# A minibinder against a nucleic acid-binding protein from Pseudomonadota

This site on a nucleic acid-binding protein from Pseudomonadota posed a problem of mixed chemistry. Arginine-rich helices lay beside strands bearing hydrophobic side chains, and a short loop placed an aspartate amid the positive charge. A binder had to accommodate all of these within a small area.

Target sequence: MPRYVLSPDAALHVVGQAAAPSADALLAPTLLRPEVLDRLYRAARAGELTASEAEARRRRFDGLKVRYLGDRVLRRTAWKIAEEAGEDGTGRAEYVALTQLQADALVTEDAALTALAQGRAPVRPLSVLS

Starting minibinder, 73 residues: SYAEYAFTEAALRVLREIEEEGLELEPEEVIELMYDEFIDIMGLTEEEEEEVYKFKLEIYMMYLEFYEAYQAQ

The predicted pose of the binder on its target:
Amino acid sequence: MPRYVLSPDAALHVVGQAAAPSADALLAPTLLRPEVLDRLYRAARAGELTASEAEARRRRFDGLKVRYLGDRVLRRTAWKIAEEAGEDGTGRAEYVALTQLQADALVTEDAALTALAQGRAPVRPLSVLS
Amino acid sequence: SYAEYAFTEAALRVLREIEEEGLELEPEEVIELMYDEFIDIMGLTEEEEEEVYKFKLEIYMMYLEFYEAYQAQ
């Protein structure tokens, strides 16, 4: 059974669907939690979601079976990737690092994250979660 | 074995620190602190840490079980 790292855009995709995701072996950096909360808040503030819709998606996110990792090996690997790539921070690199360390692929369609992953970790489209 | 000692000692040190500092952490945060402490007690090089990381998810589940038993007391 493939292990997938869930990116922020993948998480938002999953919680926006009516059905539970098709993949059962999901990993993410602990960073995913505040990132998803922030994105849902921004969407609600921008009028893209009602407050009720944002709350429902937040609850679906909290109910996802995701194993969250945040150990120092992950952080050190993310730092090395970020330095090598010239990233402005380490956030995207955590997703790539976790994929290298523990997973078969990173699930994302975000352009910047896909570019960082090129040559470093396999990427799969959001449809693998549907 | 020393690994068994390190496993238990890491968990106890982290729990003691959490109690002493009055921290309120999510279970996954506690487990990740335990893992880092385990690696410290084991005294591994960076290369050895990367090798041991192949068992990270197994060790994670062992710590989760330990922590759940601790909280049930």

All structures and binding effects described here were model predictions, and experiments might show something different. Each mutant was compared with the parent sequence, meaning the best design up to that point.

## Helix 3 and the target's loop aspartate

After K56Y, the binder was predicted to hold the target more loosely than the parent sequence did. Binder K56, on helix 3, had formed a salt bridge with target D71. Tyrosine could not supply that positive charge, and the mutant could not be placed reliably on the target, so its contacts were unknown.

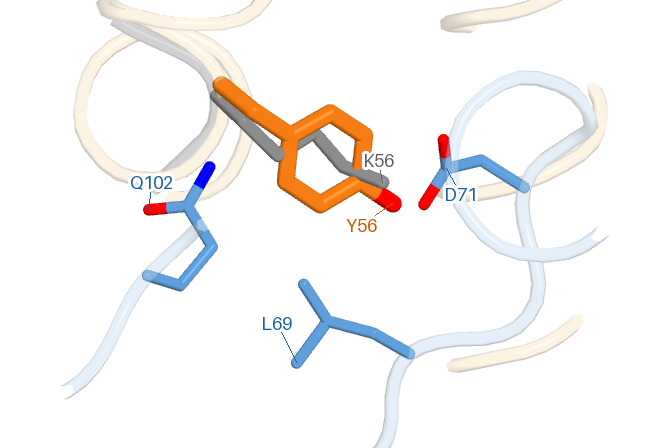
K56Y is shown with the old side chain in gray, the new one in orange, and target L69, D71 and Q102 in blue. Dashes in these pictures mark polar contacts in a single prediction; some don't hold up in repeat predictions, and the text doesn't count them.

With K56E, predicted binding came out weaker than for the parent sequence. The modelled arrangement was again uncertain, but an acid in place of the lysine would be expected to repel target D71.

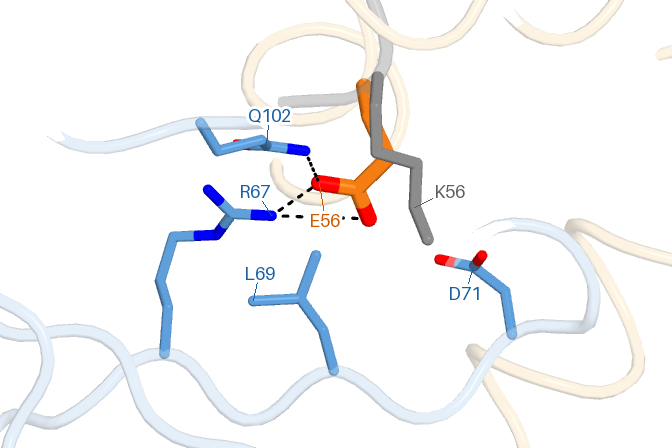
K56E is shown with target R67, L69, D71 and Q102.

The K56L mutant underperformed the parent sequence in the predictions, also without a dependable binding geometry. Leucine offered hydrocarbon but no charge. Taken together, the aromatic, acidic and aliphatic replacements suggested that pairing with target D71 mattered, and K56 stayed.

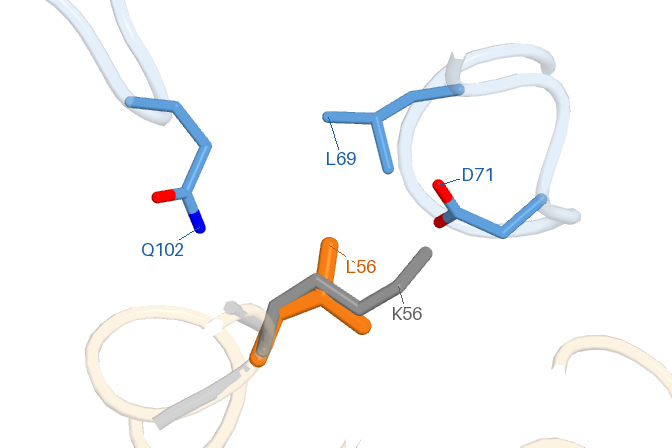
K56L is shown with target L69, D71 and Q102.

## Helix 2 and the amino terminus

After D40E, the modelled hold on the target was looser than that of the parent sequence. Binder D40, on helix 2, had made a salt bridge with target R72. Glutamate preserved the charge and added a methylene group, but with no trustworthy structure for the mutant, the loss went unexplained.

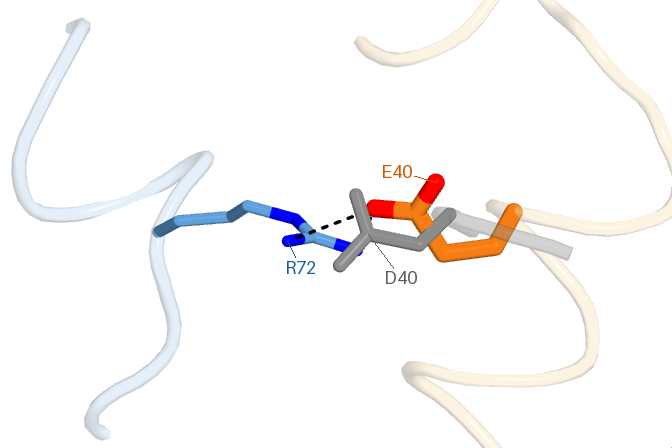
D40E is shown with target R72.

With Y35L, computed binding was weaker than for the parent sequence. Binder Y35, also on helix 2, had rested against target D71. The smaller leucine may have covered the loop less well, although the mutant's placement was too uncertain to tell.

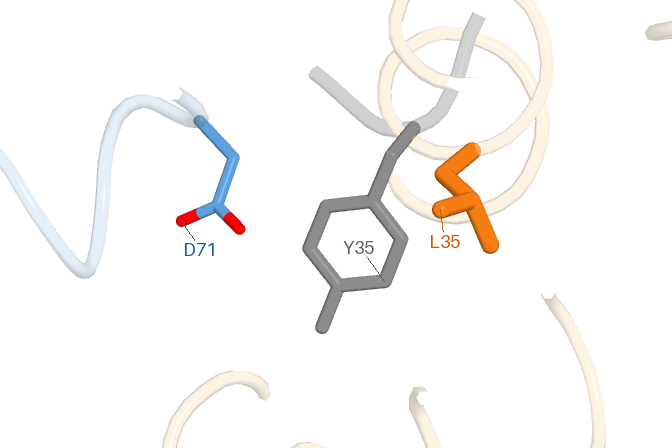
Y35L is shown with target D71.

The S1D mutant was predicted to perform like the parent sequence. Neither serine nor aspartate at the binder's amino terminus made lasting contact with the target, so the added charge had no evident partner. The starting design remained the parent.

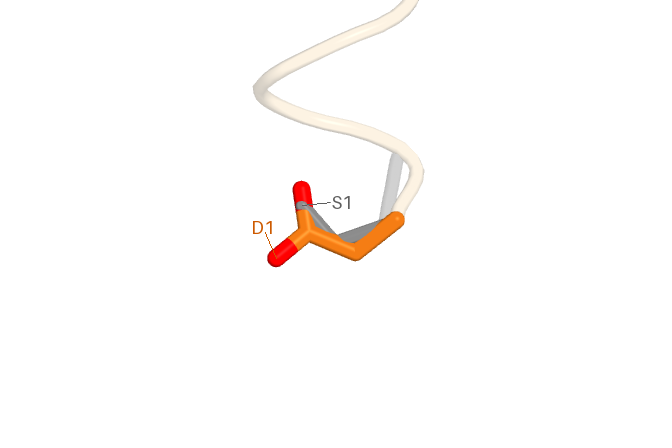
S1D is shown with no target residue close enough to be drawn.

## Helix 2 along the target's strand and loop

After E32N, the binder was predicted to hold the target far more tightly than the parent sequence did. Binder E32 had lain against target L69 and G70 and hydrogen-bonded to the backbone of G70 and D71, which brought its carboxylate close to that of D71. Asparagine stayed against L69 and G70 and bonded to the backbone of Y68 and G70, while binder K56 gained contact with target L69.

The neutral amide, able both to donate and to accept hydrogen bonds, probably suited this backbone while removing the repulsion between the acids. E32N was carried forward.

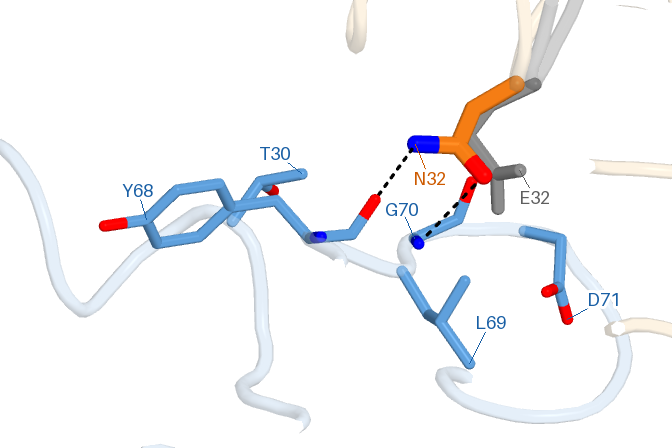
E32N is shown with target T30, Y68, L69, G70 and D71.

With E28D, predicted binding came out about equal to that of the new parent sequence. Both acids at this helix 2 position formed a salt bridge with target R33 and touched Y68, so the shorter reach apparently cost little. E28 was retained.

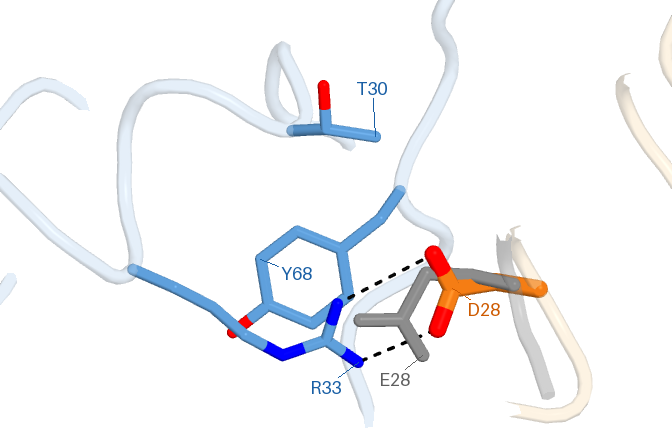
E28D is shown with target T30, R33 and Y68.

The I39L mutant outperformed the parent sequence in the predictions. Both isomers leaned on target R72 from helix 2, so the contacts alone did not explain the gain. Moving the branch away from the backbone may have improved the fit, and leucine generally favors helices more than isoleucine does. I39L joined the parent sequence.

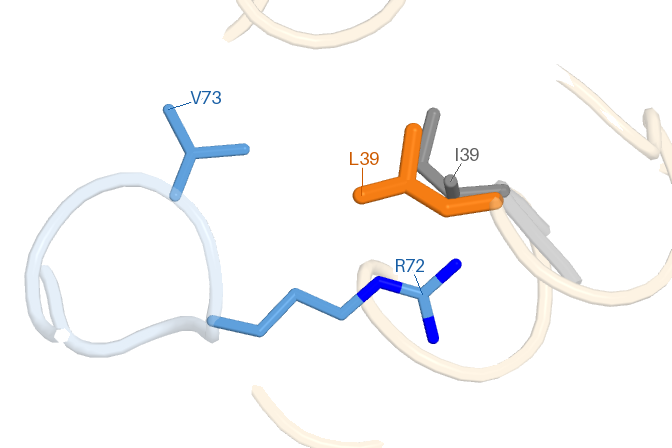
I39L is shown with target R72 and V73.

## Helix 3 beside the target's strand

After M61D, the computed hold on the target was tighter than that of the parent sequence. Binder M61 had simply lain against target R67, whereas aspartate formed a salt bridge with it. The neighboring binder residue Y60 also gained a hydrogen bond to the backbone of target Y68. A complementary charge seemed to suit this arginine better than a nonpolar surface, and M61D was kept.

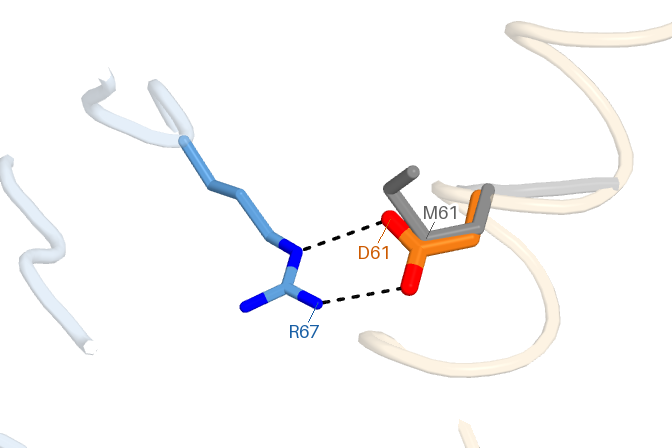
M61D is shown with target R67.

## Helix 2 facing the arginine-rich helix

With D36R, predicted binding came out far weaker than for the parent sequence. Binder D36 had nestled against target D71 and R72, hydrogen-bonded to the R72 backbone and formed a salt bridge with R75, despite the nearby negative charge of D71. Arginine made no persistent contact, and binder N32 lost its contacts with target L69 and G70, including the G70 hydrogen bond. A long cation facing other arginines probably unsettled this stretch of the interface.

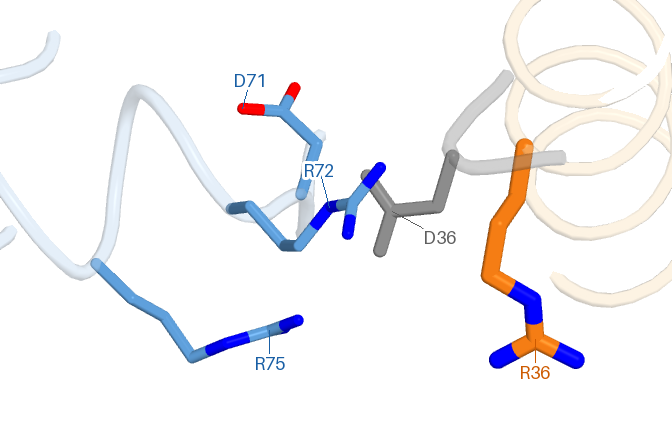
D36R is shown with target D71, R72 and R75.

The L39F mutant was predicted to underperform the parent sequence. Binder L39 had sat against target R72, but phenylalanine only grazed it. Since isoleucine had also ranked below leucine, shape appeared to matter more here than hydrophobic bulk.

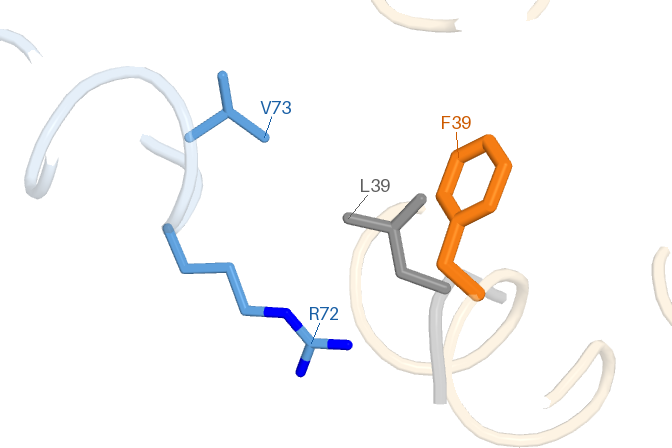
L39F is shown with target R72 and V73.

After D36L, the binder was predicted to hold the target far more loosely than the parent sequence did. Leucine still touched target D71 and R72, but lost the backbone hydrogen bond and the salt bridge to R75. Those polar interactions apparently outweighed any repulsion from D71. Removing an acid near the same target aspartate thus had opposite outcomes at binder positions 32 and 36, perhaps because only N32 preserved backbone hydrogen bonding.

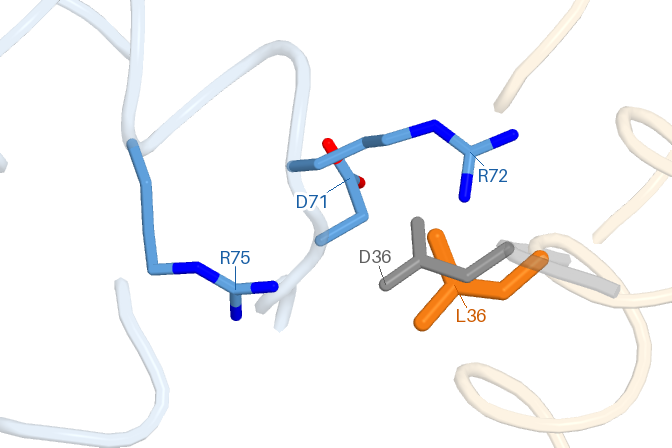
D36L is shown with target D71, R72 and R75.

With D40E, now made in a parent sequence carrying N32, L39 and D61, computed binding came out about equal to the parent's. Either acid formed the salt bridge with target R72, and D40 stayed. The same substitution had ranked worse in the starting design, so its effect seemed to depend on the surrounding interface.

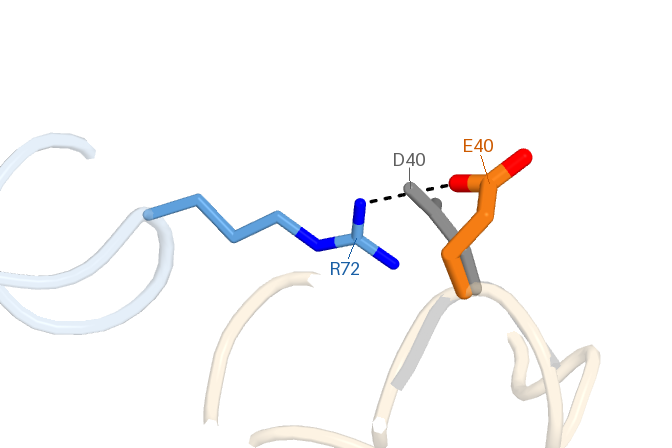
D40E is shown beside target R72.

## Helix 3 against the target's helices

The E46Y mutant performed like the parent sequence in the predictions and was not kept. Tyrosine preserved the contact of binder E46 with target R76 but not its salt bridge, and binder E50 also lost its bridge to R76. An aromatic ring lying against the arginine may have compensated, or these charge pairs may have contributed little.

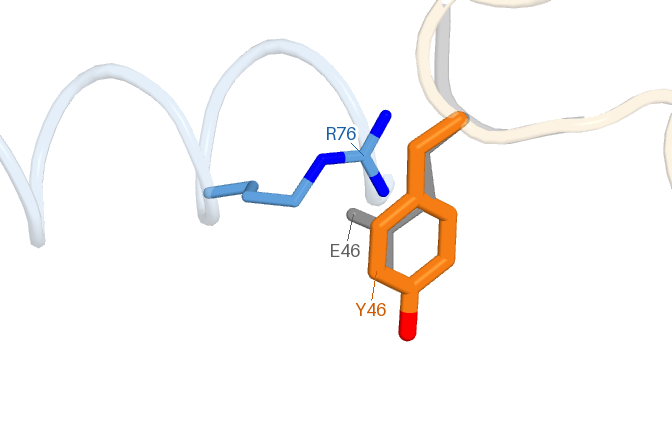
E46Y is shown with target R76.

After Y53W, the modelled hold on the target was far looser than that of the parent sequence. Binder Y53 had fitted among target D71, V73, L101 and Q102, hydrogen-bonding to D71 and, through its backbone, to Q102. Tryptophan kept these interactions and also reached target L69 and L98, while binder E50 lost its salt bridge to target R76.

The contacts did not account for so large a drop, since E46Y had lost that bridge without apparent harm. The larger ring may have strained the fit, and Y53 stayed.

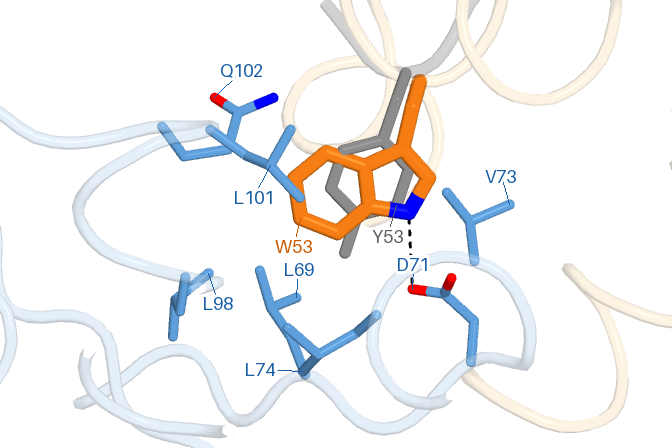
Y53W is shown with target L69, D71, V73, L74, L98, L101 and Q102.

## The flanks of the helix 2 contact

With D40V, predicted binding came out about equal to that of the parent sequence. Valine gave up the salt bridge and scarcely reached target R72, which suggested that the bridge was dispensable in this background, perhaps because binder E49 also paired with R72. The substitution was not carried forward.

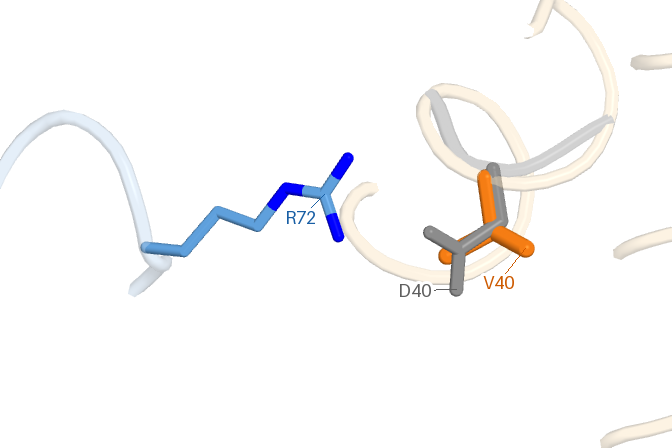
D40V is shown with target R72.

The E28S mutant was computed to perform like the parent sequence. Binder E28 had contacted target R33 and Y68 and formed a salt bridge with R33, whereas serine only hydrogen-bonded to R33. As with E28D, a shorter polar partner for that arginine seemed sufficient. The parent was left unchanged.

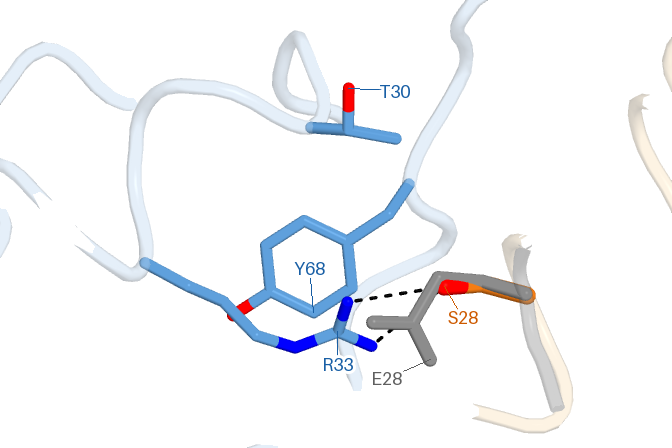
E28S is shown with target T30, R33 and Y68.

## The interface as a whole

The best design of the series carried E32N, I39L and M61D. It ranked far above the starting design, and its interface was predicted with confidence.

Final sequence: SYAEYAFTEAALRVLREIEEEGLELEPEEVINLMYDEFLDIMGLTEEEEEEVYKFKLEIYDMYLEFYEAYQAQ

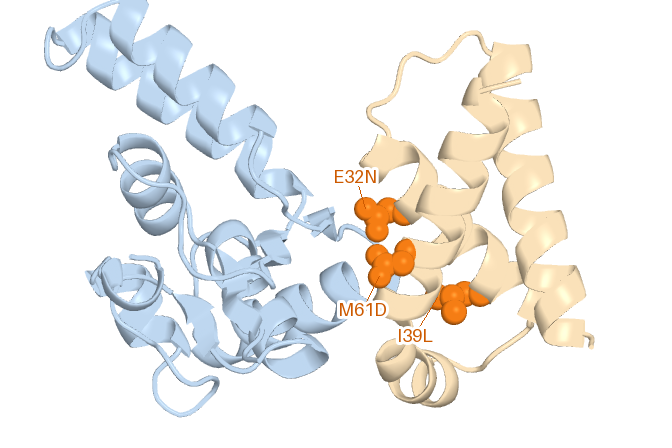
The final complex is shown with the target in pale blue, the binder in pale orange, and the side chains that differ from the start as orange spheres.

The predictions favored a binder built around the target's G70–D71 loop and the arginines on either side. On helix 2, this meant a neutral amide at position 32 for the target backbone, tyrosine at 35 against D71, aspartate at 36 for R75 and the R72 backbone, and leucine at 39 against R72. On helix 3, it meant tyrosine at 53 and lysine at 56 to engage target D71, and aspartate at 61 for R67. Binder E49, E50, L57 and Y60 also lined the interface but were never varied, while positions 28, 40 and 46 tolerated the replacements tried in the final background.

The predictions disfavored glutamate at binder position 32, methionine in place of the acid at 61, leucine in place of Y35, loss of the charged side chains at 36 or 56, and bulkier aromatic residues at 39 or 53. Although the site was rich in positive charge, the favored residue at each position depended on its immediate neighbors, with acids directed at arginines and a lysine and neutral polar groups gathered around the loop aspartate.